Designing a minibinder against a Streptomyces fibronectin type III domain-containing protein

How do you hold on to a surface made mostly of loops, where charged arginines lie among small polar serines, glycines and oily leucines? Each asks something different of a partner. That is the problem posed by this site on a fibronectin type III domain-containing protein from Streptomyces.

Here is the target: MVSGVRSIAPPQHVAASTTDTDVVLSWREPSGTGTTDPVVRRSPATADGSRDRQTVTCGDRTTSADASGDTVDRCVDATGRHGTASVHAIQRRDGSGRLSLPSAEVTATRPATRRRRRP

And here is the starting minibinder, 73 residues long: MAKLKIWGVDPENKEVAAILESDGNAALFNYFVNKKTKKYEVAVAIESPDFKKEAEKYIPEFLKLVKKILKKQ

Modelled complex:
């Protein structure tokens, strides 16, 4: 069944940062929208096609308001290879399962593991 | 000519997404099971309403791509 063509706004202002061990993604919801389910896609930074793009479980999801009252979403990608740069993009999924166009892509490197012993 | 390019595949949920880019416009095609109706659905997301008719032309090609991709799963 084809449900037609619609305009769905993608996540805005996607940014990446890290914890000691993981990649953290943050983004803003389009104005006037409620909470949606994010779909987080990851590919290796050296990938040359969509065949390497995975859907990842992005954990520790939080939703908050910034100082201006804008909705800010955050989640943690703990599934990428340590020490490796990856490209992330996020889509919004509505209550029926329909997807937005993807956000702008962001590059982040999951921190390398620390396996040093000190005398 | 514009071509559909696979954007992402989620084989566990039998979902395929592909993007069409043409003349500075983009459309995302999404094949999935609608959570409310429990039926397979094709949805198309566009930024500009003016791209609607062009994007609709690619629905049959997208469905062929979906069948090819999901058979490999």
């Amino acid at each position: 069944m084809v449900s037609g063509v619609r305009s769905i706004a993608p996540p805005q202002h996607v940014a990446a940062s890290t914890t000691d061990t993981d990649v953290v993604l943050s983004w803003r919801e389009p104005s006037g929208t409620g909470t949606t389910d994010p779909v987080v896609r990851r590919s290796p930074a050296t990938a040359d096609g969509s065949r390497d793009r995975q859907t990842v479980t992005c954990g520790d999801r939080t939703t908050s308001a910034d100082a201006s009252g804008d909705t800010v979403d955050r989640c943690v990608d703990a599934t990428g290879r340590h020490g490796t740069a990856s490209v992330h993009a996020i889509q919004r999924r509505d209550g029926s399962g329909r997807l937005s166009l993807p956000s702008a892509e962001v590059t982040a490197t999951r921190p390398a593991t620390r396996r040093r012993r000190r005398p | 000519m514009a071509k559909l390019k696979i954007w992402g595949v989620d084989p566990e949920n039998k979902e395929v997404a592909a993007i069409l880019e043409s003349d500075g416009n983009a459309a995302l095609f999404n094949y999935f099971v609608n959570k409310k109706t429990k039926k397979y659905e094709v949805a198309v997301a566009i930024e500009s309403p003016d791209f609607k008719k062009e994007a609709e032309k690619y629905i049959p090609e997208f469905l062929k791509l979906v069948k090819k991709i999901l058979k490999k799963q």

Every structure here is computed, and every effect on binding is a judgment drawn from the predicted interface, not a measurement. Each round applies its mutations together to the best design so far.

1. We begin with A27R+Y40F+E41R. On the binder's third strand, A27 grazes target L101. On the fourth, Y40 pairs its backbone with target M1, while E41 hydrogen-bonds to target S3 and forms a salt bridge with target R98. The variant comes out behind in the prediction. Neither position 40 nor 41 keeps a steady contact, and the likeliest cost is replacing an arginine's acidic partner with another positive charge.

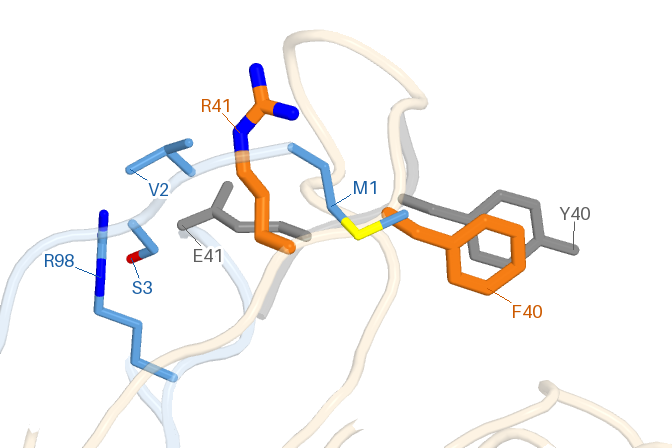
E41R and Y40F beside target M1, S3 and R98, with old side chains gray, new ones orange and target residues blue. In every panel, a dashed line is a polar contact in that particular model; a bond that most other predictions lack is treated as absent in the text.

2. Next comes A26M+I46V+K52E. Binder A26 brushes target L101. I46 and the helix residue K52 rest against target V5, and the I46 backbone bonds to target R6 and S7. Predicted binding is about the same, so we keep the starting design. M26 now presses on target L101, and V46 and E52 still meet target V5, but the backbone bonds at 46 disappear. Gains and losses may cancel.

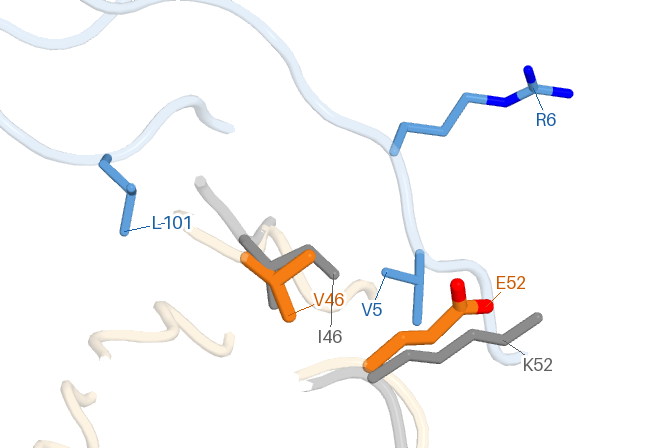
I46V and K52E with target V5, R6 and L101.

3. In G8D+L28F+E41Y, binder G8 has no steady partner, L28 lies against target L101, and E41 holds target S3 and R98. This design is predicted to bind more weakly. F28 spreads over target L99, L101 and P102, but D8 hardly reaches target R41, Y41 makes no lasting contact, and binder W7 loses its hydrogen bond to target Q91. Extra packing apparently fails to repay the lost polar interactions.

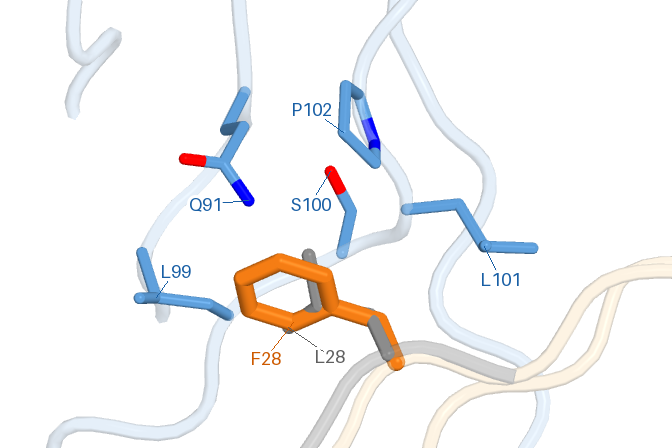
L28F among target Q91, L99, L101 and P102.

4. Now take E15R+A43S+V44F. Binder E15 forms a salt bridge with target R93, A43 touches target R98, and V44 covers target V5 while pairing with the backbone of target G4 and R6. The mutations are predicted to destabilize the complex. S43 keeps its contact, while F44 reaches target V2 but loses the backbone pairing. R15 bonds to the backbone of target G97, yet sits near target R93, where repulsion may contribute.

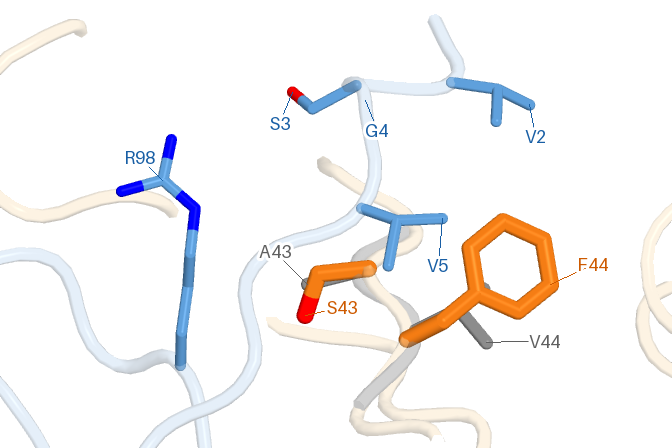
V44F and A43S with target V2, G4, V5 and R98.

5. This round brings E21Y+N30Q+K52E. Binder E21 has no stable contact, N30 leans on target L99, and K52 on target V5. The variant comes out ahead in the prediction, and all three mutations are carried forward. Q30 hydrogen-bonds to the backbone of target G97 and L99 and lies against target R98 and L99. Y21 finds no partner and E52 stays on target V5, so my inference is that glutamine's extra methylene matters most, bringing the amide within reach of the loop.

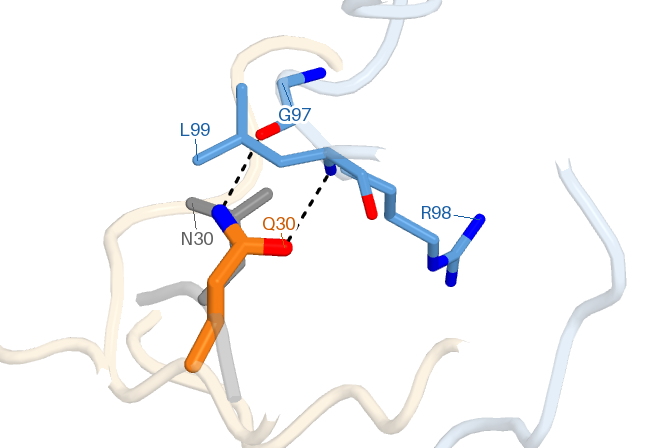
N30Q alongside target G97, R98 and L99.

6. We move to I6L+K35Q+I59M. The binder's I6 backbone bonds to target S50, its loop residue K35 pairs backbones with target S96, and I59 in the helix touches target V2. The prediction is essentially level, and nothing is adopted. Q35 preserves the backbone bond, which needs no lysine side chain. L6 and M59 lose their contacts, suggesting that these contribute little, or that the return of binder E15's salt bridge to target R93 compensates.

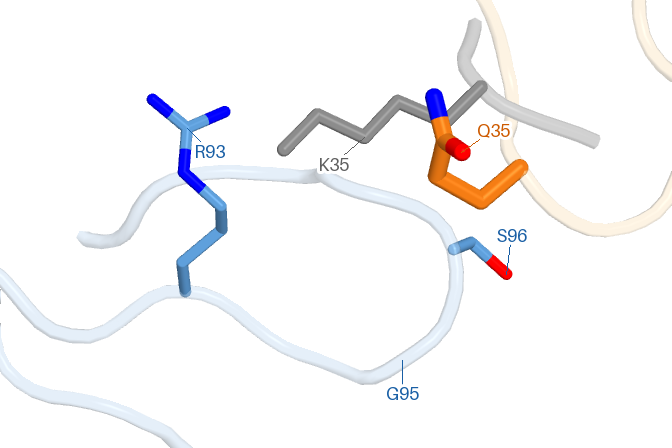
K35Q near target R93, G95 and S96.

7. Consider Q30E+V44I+I46V. Binder Q30 bonds to the backbone of target G97 and L99, while V44 and I46 run along target G4 through S7. The result is predicted to bind far more weakly. I44 and V46 keep their backbone bonds, but E30 trades its loop hydrogen bonds for a salt bridge with target R93, and binder F32 leaves target G97 and R98. Glutamate cannot donate a hydrogen bond as glutamine does, which probably loosens the hold on this loop.

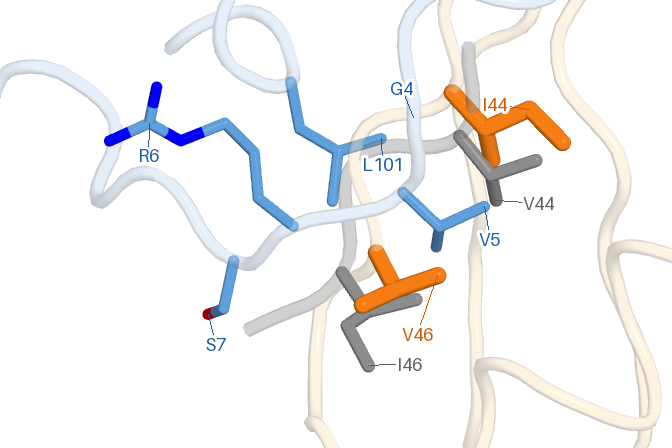
I46V and V44I along target G4, V5, R6 and S7.

8. With F32W+I46E+E52R, we change binder F32, which covers target G97 and R98, and I46 and E52, which both touch target V5. The design falls far behind in the prediction. W32 keeps its packing and bonds to the backbone of target S96, and E46 bonds to target S7. However, positions 46 and 52 both leave target V5, and R52 approaches target R98. Lost packing and charge repulsion are both plausible costs.

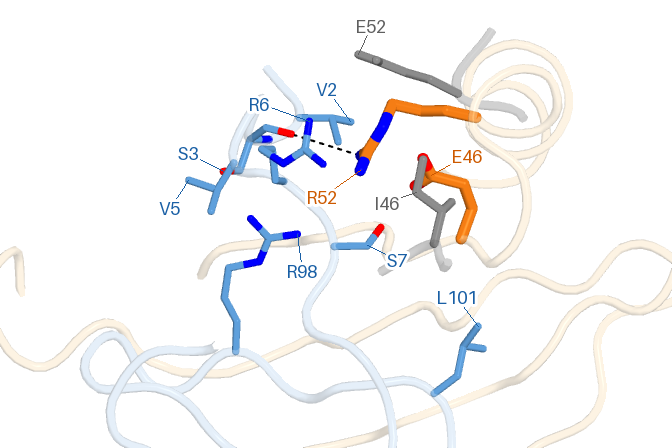
I46E and E52R with target V5, S7 and R98.

9. Next is L28P+E41L+E56Q. Binder L28 sits against target L99 and L101, E41 engages target S3 and R98, and E56 touches target V5. Together the mutations are predicted to destabilize the complex severely. The binder can no longer be placed reliably, so there are no new contacts to read. Proline may disrupt the third strand, and leucine cannot replace a salt bridge.

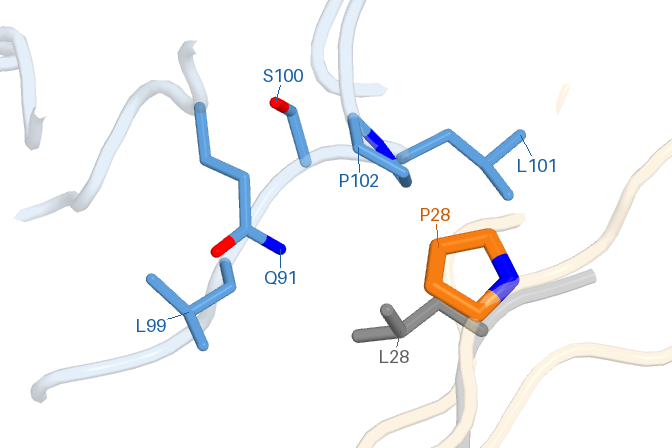
L28P laid onto the earlier design's pose, with target L99, L101 and P102.

10. In Q30E+F32S+A43D, all three original binder residues touch target R98, and Q30 also bonds to the backbone on either side of it. Binding is predicted to be much weaker. E30 only skims target L99 and S32 has no steady partner, although D43 finds a hydrogen bond to target S3. Adding acids near an arginine seems a poor substitute for the amide and ring that fitted the loop.

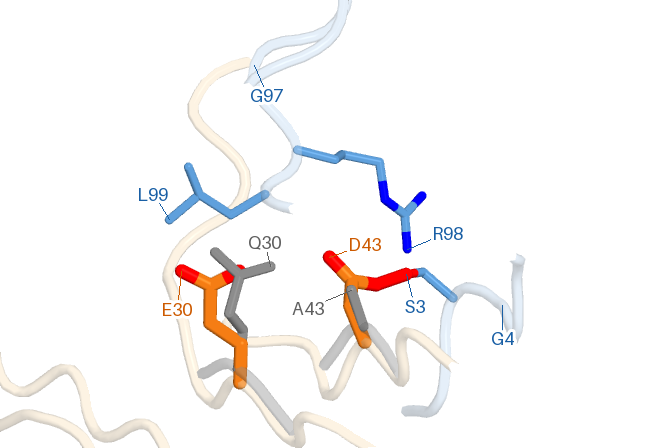
Q30E and A43D with target S3, G97, R98 and L99.

11. Now we have W7V+L28N+Q30Y. On the binder's first strand, W7 nestles among target R53, A89, Q91 and P102, hydrogen-bonding to R53 and Q91. Binder L28 and Q30 hold the loop around target L99. This one comes out far behind in the prediction, with no trustworthy bound arrangement. Shrinking the tryptophan, making position 28 polar or losing the amide at 30 could each be responsible.

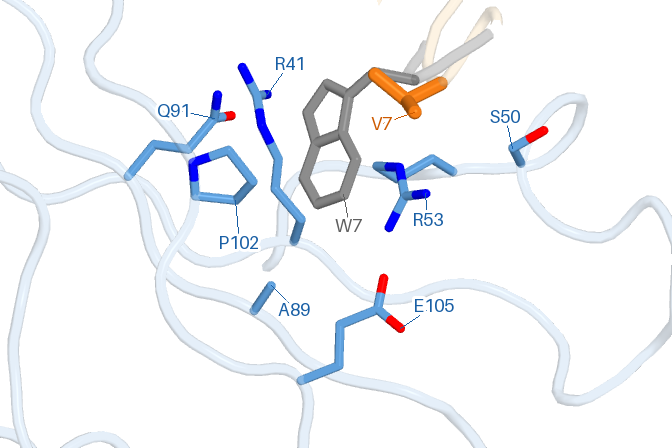
W7V among target R53, A89, Q91 and P102.

12. Then comes L28T+E41H+I59W. Binder L28 contacts target L99 and L101, E41 contacts target S3 and R98, and I59 meets target V2. The predicted complex is strongly destabilized, and its geometry is too uncertain to explain why. As in round 9, the leucine and the acid go together, so we cannot separate their effects.

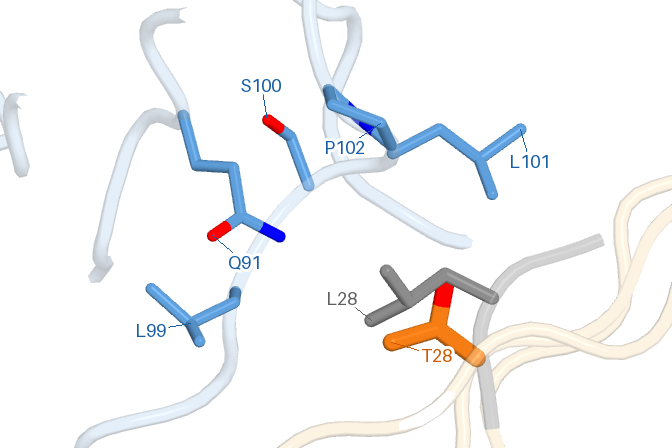
L28T beside target L99, L101 and P102.

13. Look now at A17E+I19M+E47K. On the binder's second strand, A17 has no regular contact and I19 touches target P102. In a loop, E47 touches target P10 and L101. The variant is predicted to bind more tightly and becomes the best design so far. E17 forms a salt bridge with target R41 and rests on target L99, M19 spans target L101 and P102, and K47 only grazes target L101. The new charge pair and methionine's flexible reach are the likely gains.

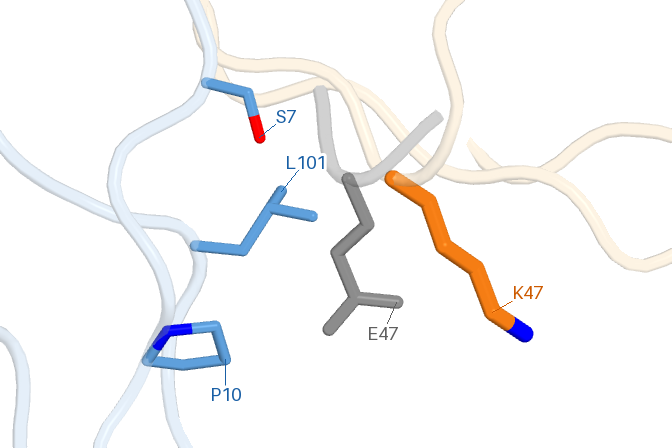
E47K near target S7, P10 and L101.

14. We turn to W7Q+V44I+A45W. Binder W7 lies against target R53, A89 and P102 and bonds to target Q91, V44 covers target V5, and A45 meets target S100. The prediction puts this design far behind, without settling on a placement. Glutamine may be unable to replace the broad indole ring, and tryptophan may not fit where alanine sits.

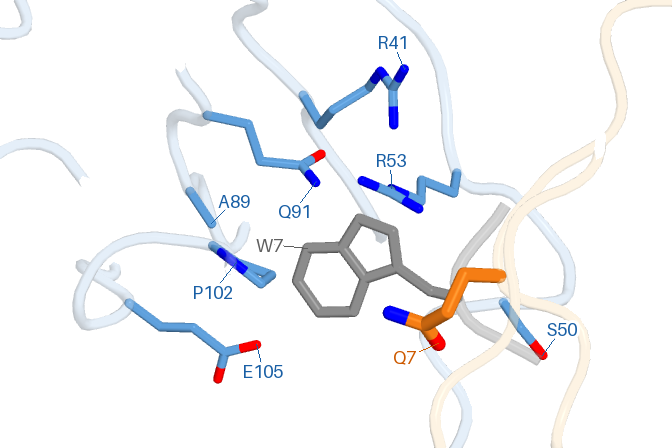
W7Q with target R53, A89, Q91 and P102.

15. Here the mutations are G8Q+K35P+V44S. Binder G8 lacks a steady contact, K35 pairs backbones with target S96, and V44 does so with target G4 and R6. They are predicted to stabilize the complex, and we keep all three. Q8 lies against target R41 and R53, P35 still touches target S96, and binder K36 reaches target G95. The backbone pairings at 35 and 44 are gone, so neither appears essential. The new packing, perhaps helped by a stiffer loop, may outweigh them.

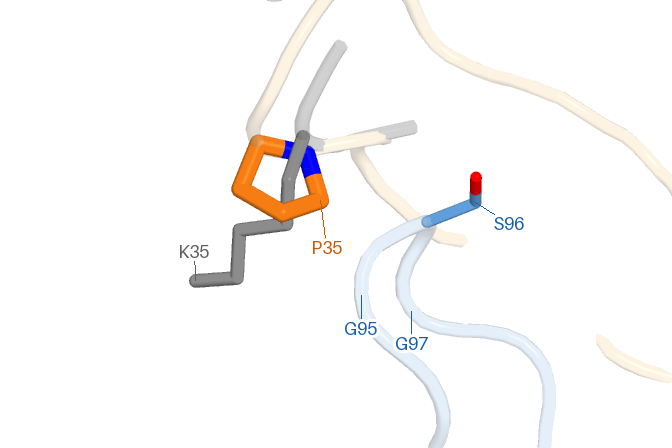
K35P beside target G95, S96 and G97.

16. In Q30T+E41P+K47T, binder Q30 bonds to target G97 and L99, E41 pairs with target R98, and K47 now rests on target L101. The variant is predicted to bind much more weakly. The threonines scarcely reach the target, and P41 has no steady contact. Losing the loop hydrogen bonds and the salt bridge probably explains this, and proline may also distort the fourth strand.

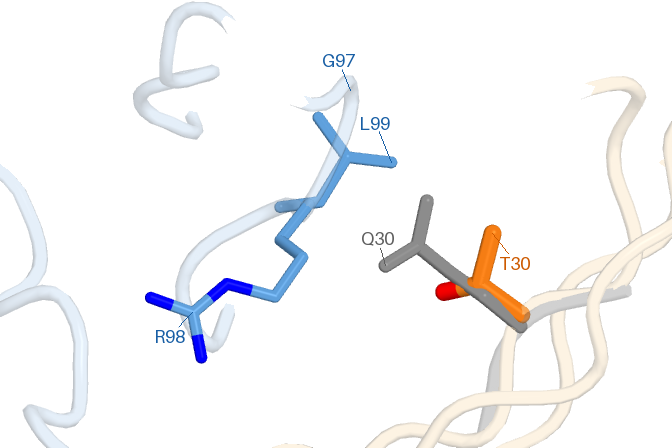
Q30T alongside target G97, R98 and L99.

17. Now take L28W+P35R+K47L. These binder positions touch target L99, S96 and L101, respectively. The design comes out far behind in the prediction. L47 keeps its contact and W28 spreads across target Q91, L99, L101 and P102, but binder W7 loses its hydrogen bond to target Q91, as it does alongside F28 in round 3. R35 regains the backbone pairing but sits near target R93. I suspect crowding and repulsion.

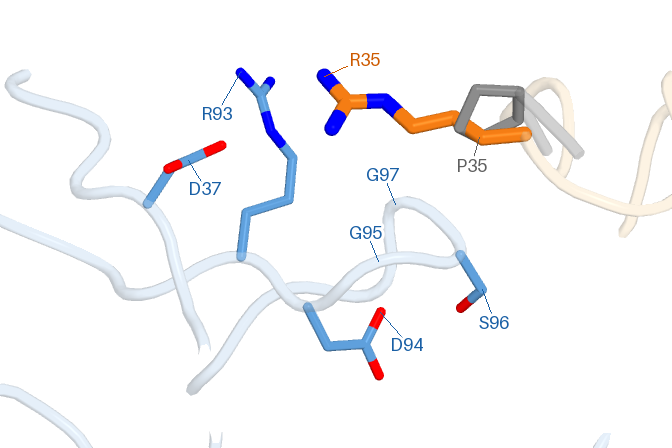
P35R with target R93, G95, S96 and G97.

The best design overall is the one from round 15, which comes out far ahead of the start in the prediction and has a confidently modelled interface. It carries G8Q+A17E+I19M+E21Y+N30Q+K35P+V44S+E47K+K52E.

Its sequence is: MAKLKIWQVDPENKEVEAMLYSDGNAALFQYFVNPKTKKYEVASAIKSPDFEKEAEKYIPEFLKLVKKILKKQ

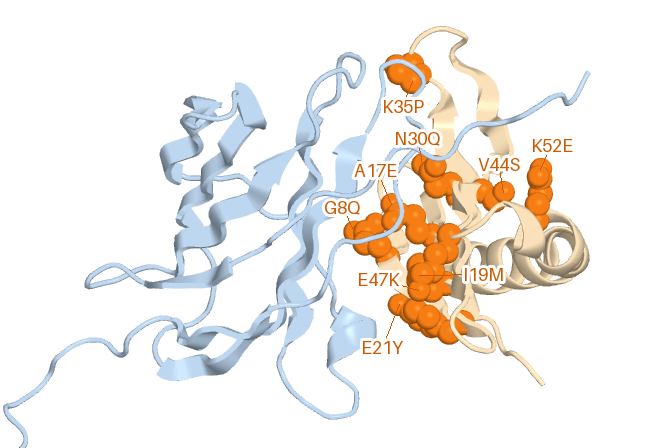
The whole final complex, with the target pale blue, the binder pale orange and side chains that differ from the start as orange spheres.

So what does this target want? No mutation is tested alone, so each preference is an inference. The predictions favor a binder that grips the target loop from G95 to P102. That means a neutral amide, Q30, for the loop's backbone, an aromatic F32 over target G97 and R98, and medium-sized hydrophobic residues, L28 and M19, for target L99, L101 and P102. Binder P35 and the small A43 and A45 line the same loop. Nearby, the predictions favor the large ring of W7, bonded to target Q91, with Q8 beside it, and acids facing arginines: binder E17 for target R41, and binder E41 for target R98.

They disfavor arginine at binder positions 15, 35, 41 and 52, near target R93 or R98, along with glutamate at 30, proline within strands, smaller residues at 7, and aromatic or polar replacements at 28. Much of the backbone pairing with the target's N-terminal segment appears expendable, provided the loop contacts and those salt bridges hold.